# Mutating a nanobody against an anti-sigma factor antagonist

The target was an anti-sigma factor antagonist from Chloroflexota.

Target sequence: MEHTTRQSDQVTVVELSGEIDVSCAPQLKDLLLGLLDEGKNQLLVDLGNVSFMDSTALGIFANAFKRAQRAGGDIKFANPREELRRVFSITQTDKIFSIFDSVDEGLSSFQ

Starting nanobody, numbered sequentially along the chain: EVQLVESGGGVVQPGGSLRLSCVASRITISNNAMAWYRQTPGNQRDWLATIITEDFKFYADSVKGRFTVSRDNAKNTVYLQMNSLRPEDTALYYCRDYRYDYWGQGTLVTVSS

A model of the two together, with the target as the first chain:
């Protein structure tokens, strides 16, 4: 798993690429919790270059999501490929997470 | 073979309670997203509850406040505590593992006077 981050106003855009599975779980956890530790509690996760994601990644996102919300922020997702859309749909996590078709739409949702 | 085995179903009066268990074998479910569904004859399986972590659980509106999903990692088991049962809760109840997409065979709950 590779990642980059950039700031767009108060929103931190986290671009992930590759496969997100149990092997990268510590890396993903450290990335998200590190941003939250820095006070960056408005996160937009760009999934456009993610080819695979399993349910272990959902646990990491869920923990980070709860922490961001406790701090008055949010974690949102953008640009998922069809396979990742299916993961959110099957698990019903699309009822909890905000998922946008594009990064621009995701950024606009934070205002 | 991977198996999810539901148990704890039975006949109960309206207002009663039951606790369902789902024991997994040949897979470890401690980090998997798990869910409970139910099915009545002639209908699709309805989603009821998902547990991702002990601190991240969510429910269908029809059962919110009455049902609680939980997990015991040491026993490799997911539970569904069902309170304030109603006749419309009568169904075959299934657990589901989302990582490997396995289903159990189901356990029957009948709520009737």
């Amino acid at each position: 798993m590779e990642h980059t981050t950039r700031q767009s106003d108060q929103v931190t855009v986290v671009e992930l690429s590759g496969e997100i599975d149990v092997s990268c779980a510590p890396q993903l956890k450290d990335l998200l919790l590190g941003l939250l530790d820095e006070g960056k509690n408005q996160l937009l996760v760009d999934l456009g270059n993610v080819s695979f994601m399993d349910s272990t990644a959902l646990g990491i996102f869920a923990n980070a999501f709860k922490r961001a919300q406790r701090a008055g922020g949010d974690i949102k997702f953008a640009n998922p490929r069809e396979e990742l859309r299916r993961v959110f749909s099957i698990t019903q996590t699309d009822k909890i997470f905000s998922i946008f078709d594009s990064v621009d739409e995701g950024l606009s949702s934070f205002q | 073979e991977v198996q999810l085995v539901e148990s704890g179903g039975g006949v109960v009066q309206p207002g009663g309670s039951l606790r369902l268990s789902c024991v997994a074998s040949r897979i470890t479910i401690s980090n998997n997203a798990m869910a409970w569904y139910r099915q009545t004859p002639g209908n699709q399986r309805d989603w009821l509850a998902t547990i991702i972590t002990e601190d991240f659980k969510f429910y269908a509106d029809s059962v919110k406040g009455r049902f609680t999903v939980s997990r015991d990692n040491a026993k490799n088991t997911v539970y569904l505590q069902m309170n304030s049962l109603r006749p419309e809760d009568t169904a075959l109840y299934y657990c589901r593992d989302y990582r490997y997409d396995y289903w159990g065979q189901g356990t029957l709950v009948t709520v009737s006077s």

All structures and binding outcomes described here were computational estimates, and none was measured.

## Candidate 1: T50->N

The mutation T50->N, in the nanobody's CDR2, ranked lower than the starting design. T50 had formed a hydrogen bond to the backbone of target T91. Asparagine can also form hydrogen bonds, but its polar atoms lie farther from the main chain, which may have spoiled the geometry. The candidate could not be placed reliably on the target, so its new contacts were unknown.

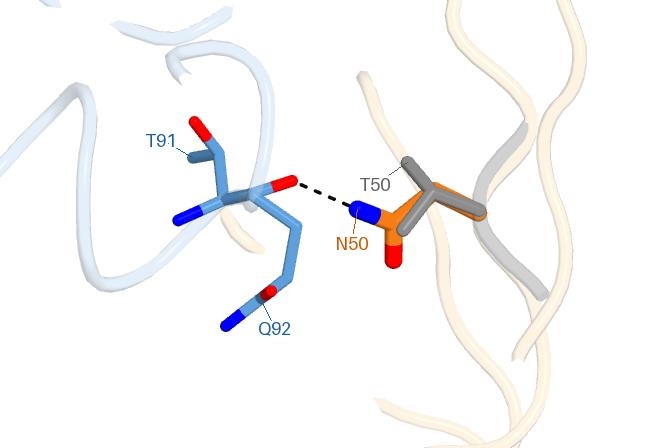
T50->N beside target T91 and Q92, with the old side chain in gray, the new one in orange and target residues in blue. The close-ups each come from a single predicted structure, whose polar contacts are dashed; the text follows the consensus of the predictions, so the two can differ.

## Candidate 2: F56->L

With F56->L in CDR2, the modelled interaction got weaker. The phenylalanine had rested against A62, F65, K66, I96 and F97, a largely hydrophobic patch of the target. No dependable pose emerged for leucine, but its smaller, nonaromatic side chain probably covered that patch less well.

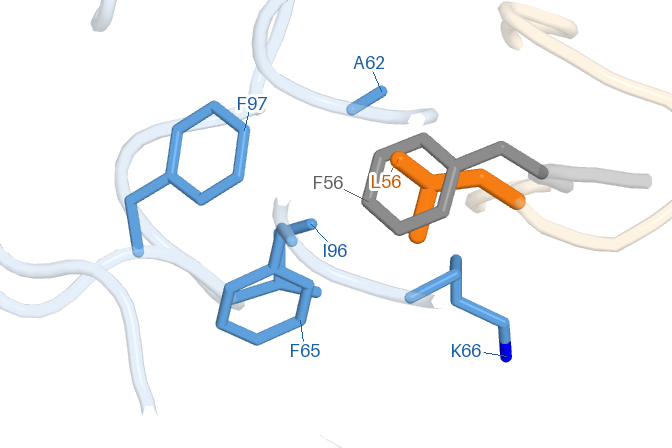
F56->L with target A62, F65, K66, I96 and F97.

## Candidate 3: T50->L

Introducing T50->L produced a candidate that ranked far below the starting design. Leucine has no hydroxyl to offer the backbone of target T91, and it needs more room than threonine. Either difference could have mattered, and the predicted complex was too uncertain to distinguish them.

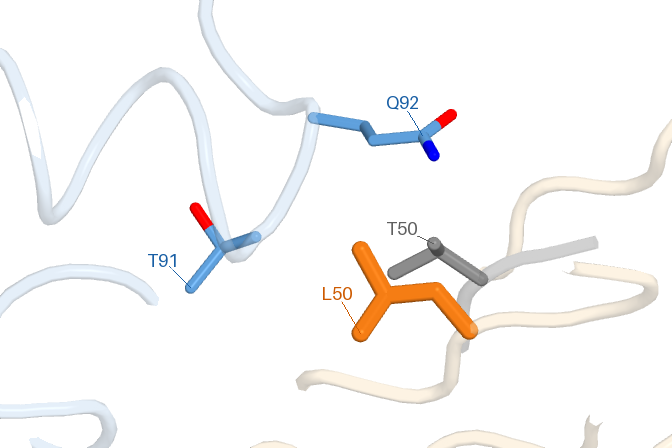
T50->L next to target T91 and Q92.

## Candidate 4: I52->V + R99->K

The pair I52->V + R99->K weakened the modelled interaction. In CDR2, I52 had contacted target L58 and T93, while R99 in CDR3 had formed a salt bridge with target D54. Both mutations kept the general chemistry but reduced the side chain, suggesting that reach or shape mattered. With both made together and no trustworthy pose, neither could be singled out.

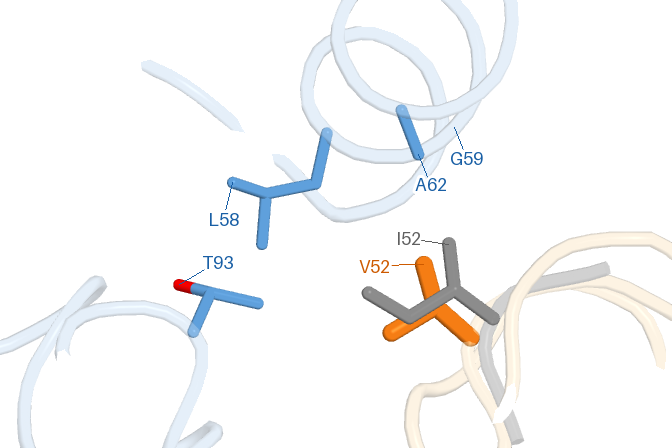
I52->V among target L58, G59, A62 and T93.

## Candidate 5: F56->M

F56->M ranked far lower, leaving the starting design as the current lead. Methionine is hydrophobic, but its flexible chain may have been a poor substitute for a rigid ring against target F65, I96 and F97. Its own contacts could not be established.

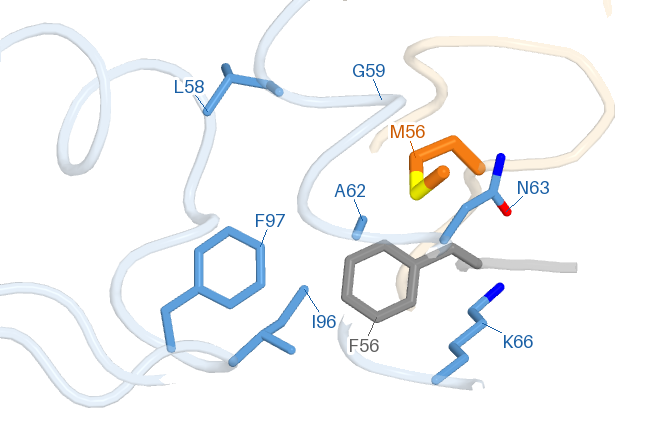
F56->M with nearby target residues, including A62, K66, I96 and F97.

## Candidate 6: F58->T

After F58->T in CDR2, the modelled interaction became much stronger, and this candidate became the current lead. F58 had lain against target Q92, T93 and I96, whereas threonine retained only the contact with I96. The contacts alone did not explain the gain. One possibility was that a smaller side chain let the surrounding nanobody surface settle more comfortably.

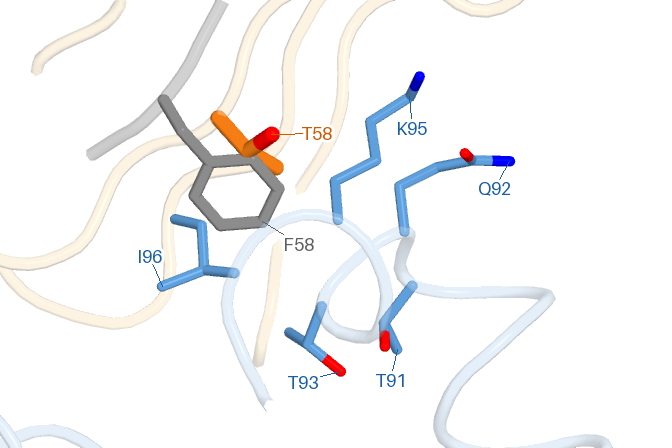
F58->T beside target T91, Q92, T93, K95 and I96.

## Candidate 7: I52->R + Y98->F

Added to the lead carrying T58, I52->R + Y98->F ranked far lower. Arginine put a long, charged side chain where isoleucine had met target L58 and T93. In CDR3, Y98 had leaned on target I90 and T91 and hydrogen-bonded to the I90 backbone, and phenylalanine lacked the hydroxyl for that bond. Either mutation might have caused the decline, since no reliable structure resulted.

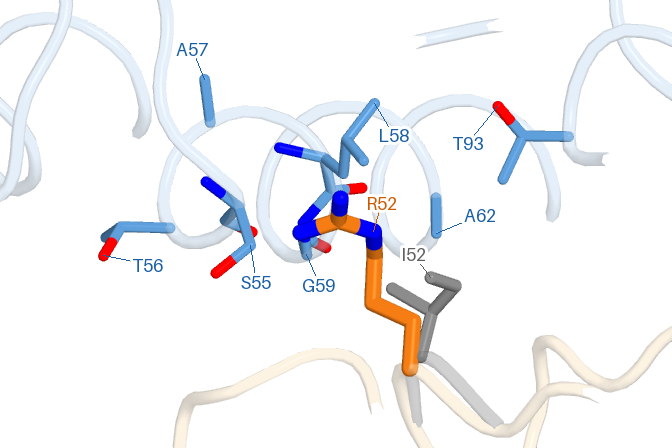
I52->R laid onto the earlier design's pose, near target residues including L58, G59, A62 and T93.

## Candidate 8: N31->D + K57->F

Together, N31->D + K57->F strengthened the modelled interaction, and both were carried forward. In CDR1, the backbone of N31 had hydrogen-bonded to target S55, but D31 made no persistent contact. CDR2 position 57 only grazed target I96, whether it held lysine or phenylalanine. Elsewhere, nanobody I52 gained a contact with target A62. The benefit may therefore have been indirect, and it could not be assigned to either mutation.

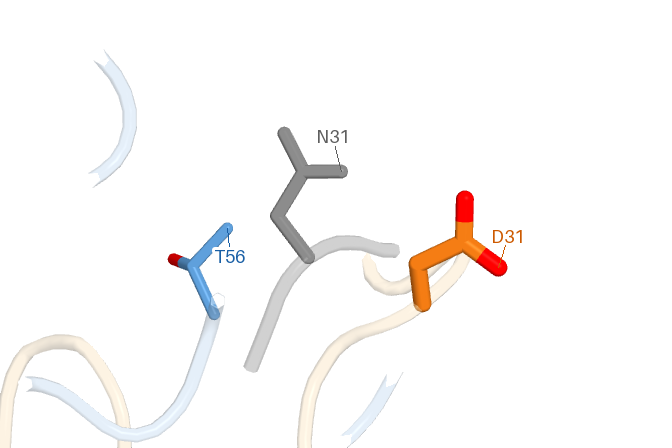
N31->D shown with target T56.

## Candidate 9: D55->I + F56->L

The CDR2 combination D55->I + F56->L ranked far below the current lead. Nanobody D55 had used its backbone to hydrogen-bond to target K66, and F56 had covered target A62, F65, I96 and F97. The new arrangement was uncertain. Leucine at position 56 had already been unfavorable alone, and removing a negative charge near the target's lysine may have added to the cost.

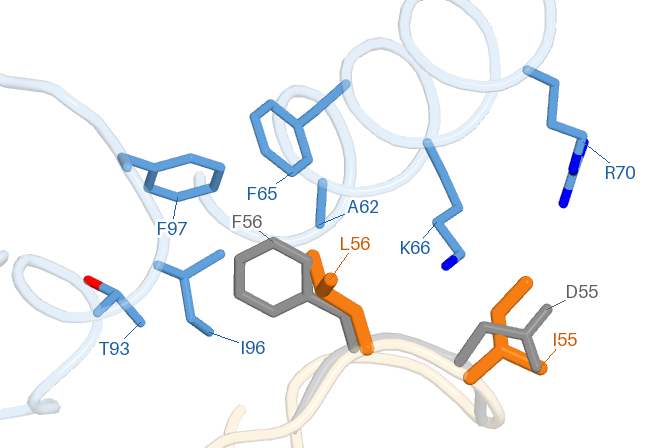
D55->I + F56->L with target A62, F65, K66, R70, T93, I96 and F97.

## Candidate 10: T50->I + Y98->W

T50->I + Y98->W made the modelled interaction much weaker. Both original residues had hydrogen-bonded to the target backbone, T50 at T91 and Y98 at I90. Both replacements were larger and lacked a hydroxyl, so lost bonds and crowding were plausible causes, although there was no credible pose in which to check them.

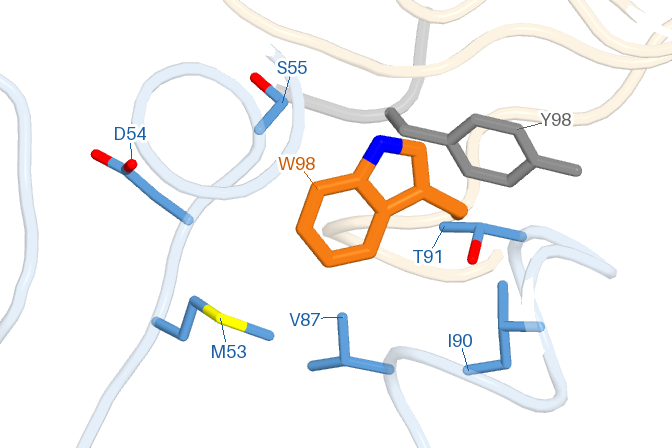
Y98->W among target M53, D54, S55, V87, I90 and T91.

## Candidate 11: T53->E + R96->S

The candidate bearing T53->E + R96->S ranked far lower. T53 in CDR2 had only brushed target G59, A62 and N63, and R96 in CDR3 had scarcely reached target I90. Such light contacts did not account for the loss, and the new ones could not be predicted with confidence. Both mutations made the nanobody more negative, and either might have altered a loop's shape.

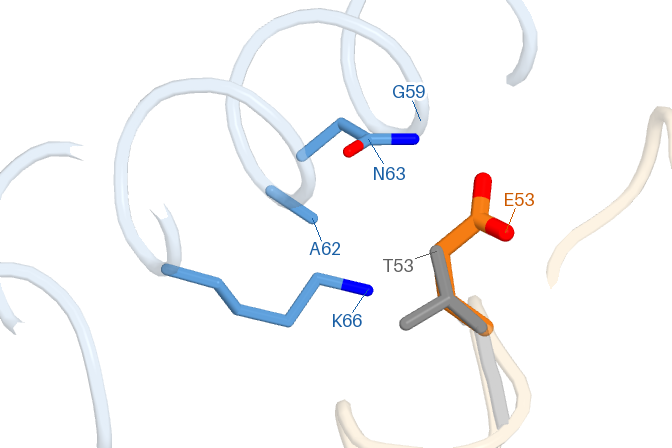
T53->E near target G59, A62, N63 and K66.

## Candidate 12: F56->L

When F56->L was made alone in the current lead, the modelled interaction weakened. This time the contacts could be compared: leucine kept target A62, F65 and I96 but no longer reached F97. Nanobody I52 picked up contacts with target I96 and F97, while nanobody D55 lost its backbone hydrogen bond to target K66. The rearrangement apparently did not make up for the missing ring.

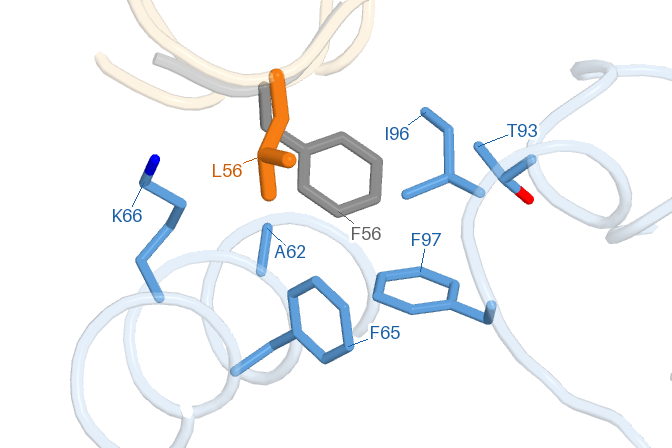
F56->L beside target A62, F65, K66, T93, I96 and F97.

## Candidate 13: F56->T + Y98->Q

With F56->T + Y98->Q, the ranking fell steeply. The mutations removed one aromatic ring from the patch around target F65 and another from target I90 and T91. The smaller, polar replacements probably could not cover those surfaces, though their placement and separate effects remained unresolved.

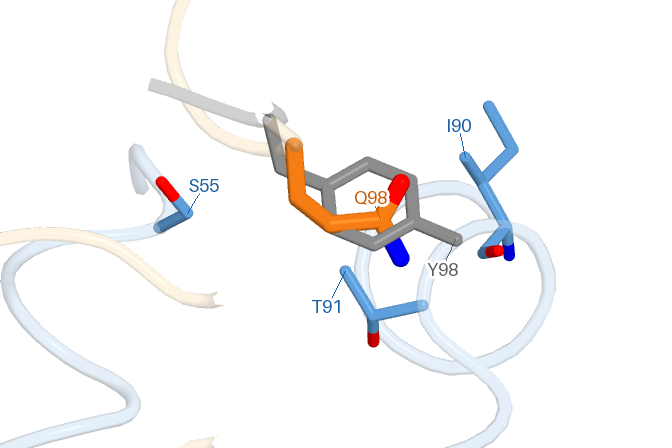
Y98->Q superimposed on the earlier design's pose, with target S55, I90 and T91.

## Candidate 14: F57->W + R99->I

F57->W + R99->I gave a much weaker modelled interaction. Tryptophan, like phenylalanine, only skimmed target I96. In the current lead, R99 lay against target V22 and hydrogen-bonded through its backbone to target S55. Isoleucine lost both interactions and made only glancing contact with target S55 and T56, although nanobody R96 gained packing against target I90. The contacts pointed toward position 99, but a cost from tryptophan could not be excluded.

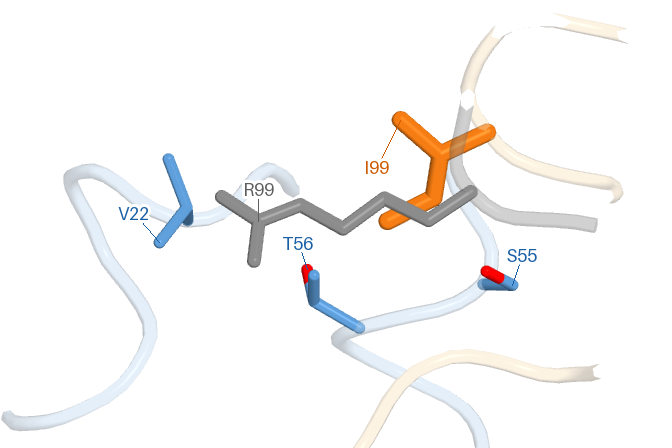
R99->I with target V22, S55 and T56.

## Candidate 15: F56->W + Y98->N

Combining F56->W + Y98->N placed the candidate far lower in the ranking. Tryptophan may have been too bulky for the site formed by target A62, F65, I96 and F97. Asparagine may have been too short to reproduce tyrosine's bond to the backbone of target I90. The prediction settled on no clear complex, leaving both explanations open.

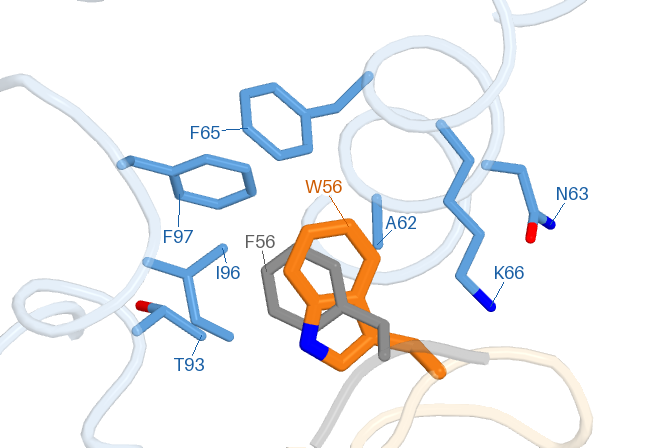
F56->W amid target residues including A62, F65, I96 and F97.

## Candidate 16: D31->N + R99->L

D31->N + R99->L ranked higher and became the current lead. The restored N31 lightly touched target T56. L99 packed against target D54 instead of V22 and preserved the backbone hydrogen bond to target S55. Leucine branches farther from the main chain than isoleucine, which may explain why the bond survived here. A positive charge at position 99 thus appeared dispensable, although the gain belonged to the pair of mutations.

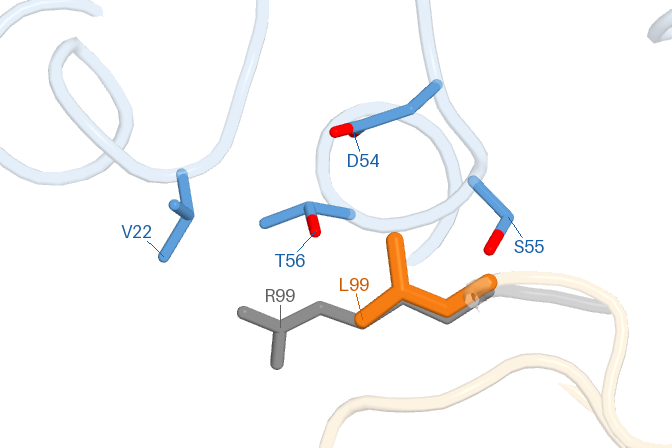
R99->L beside target V22, D54, S55 and T56.

## Candidate 17: Y98->G

Y98->G greatly weakened the modelled interaction and was not kept. Glycine lost tyrosine's hydrogen bond and packing, leaving only faint contacts with target R86, V87 and I90. The nanobody shifted, and its N31 gained hydrogen bonds to target D54 and S55. Meanwhile, W47 in the framework lost contact with target K95, T50 lost its bond to target T91, and I52 left target T93. The tyrosine therefore seemed to help position the whole interface.

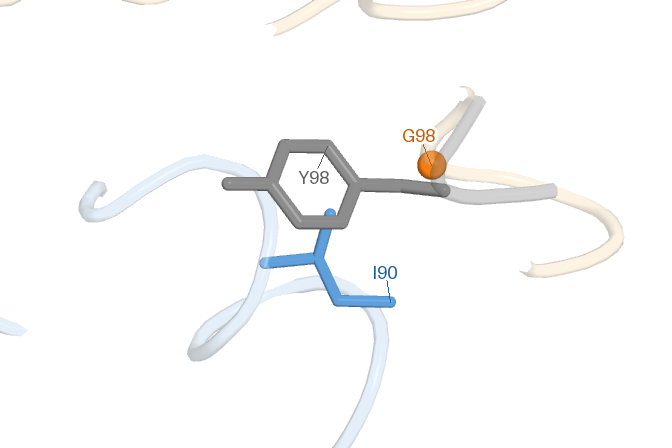
Y98->G near target I90, with the old binder laid onto the new pose.

## The final design

Candidate 16 was the best design and ranked far above the start. It carried K57->F + F58->T + R99->L, with position 31 returned to its original asparagine, and its interface was predicted with confidence.

Final nanobody sequence: EVQLVESGGGVVQPGGSLRLSCVASRITISNNAMAWYRQTPGNQRDWLATIITEDFFTYADSVKGRFTVSRDNAKNTVYLQMNSLRPEDTALYYCRDYLYDYWGQGTLVTVSS

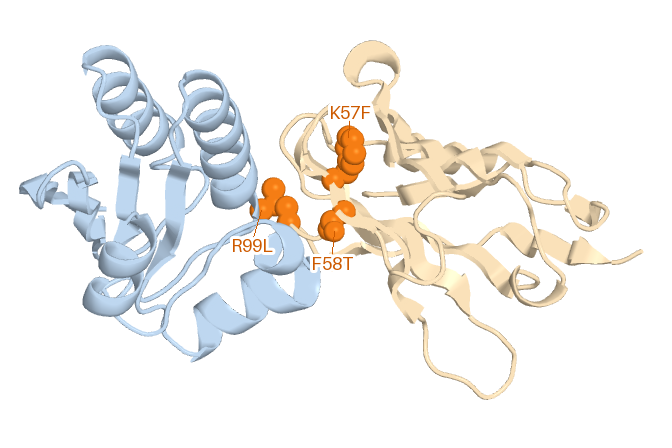
The whole final complex, with the target in pale blue, the nanobody in pale orange and side chains that differ from the start as orange spheres.

## What this target wants from a binder

The predictions favored two aromatic anchors on the nanobody. F56 covered the hydrophobic patch of target A62, F65, I96 and F97, while Y98 lay against target I90 and T91 and hydrogen-bonded to the I90 backbone. They also favored a small, hydroxyl-bearing T50 for the backbone of target T91. The hydrophobic I52 against target L58 and T93 was retained, though it was only ever mutated alongside another position.

Around this core, nanobody W47 met target Q92 and K95, and the backbone of nanobody D55 bonded to target K66. Position 58 fared much better with a compact threonine, which in the final model contacted target Q92 and I96. The best design also had phenylalanine at position 57 and a leucine at 99 that kept the backbone bond to target S55, but both preferences rested on paired mutations.

The predictions argued against replacing F56 with leucine or methionine, replacing T50 with asparagine or leucine, or removing the Y98 side chain. Every candidate that altered one of these three positions ranked lower, and the predicted gains came from preserving them while adjusting the residues around them.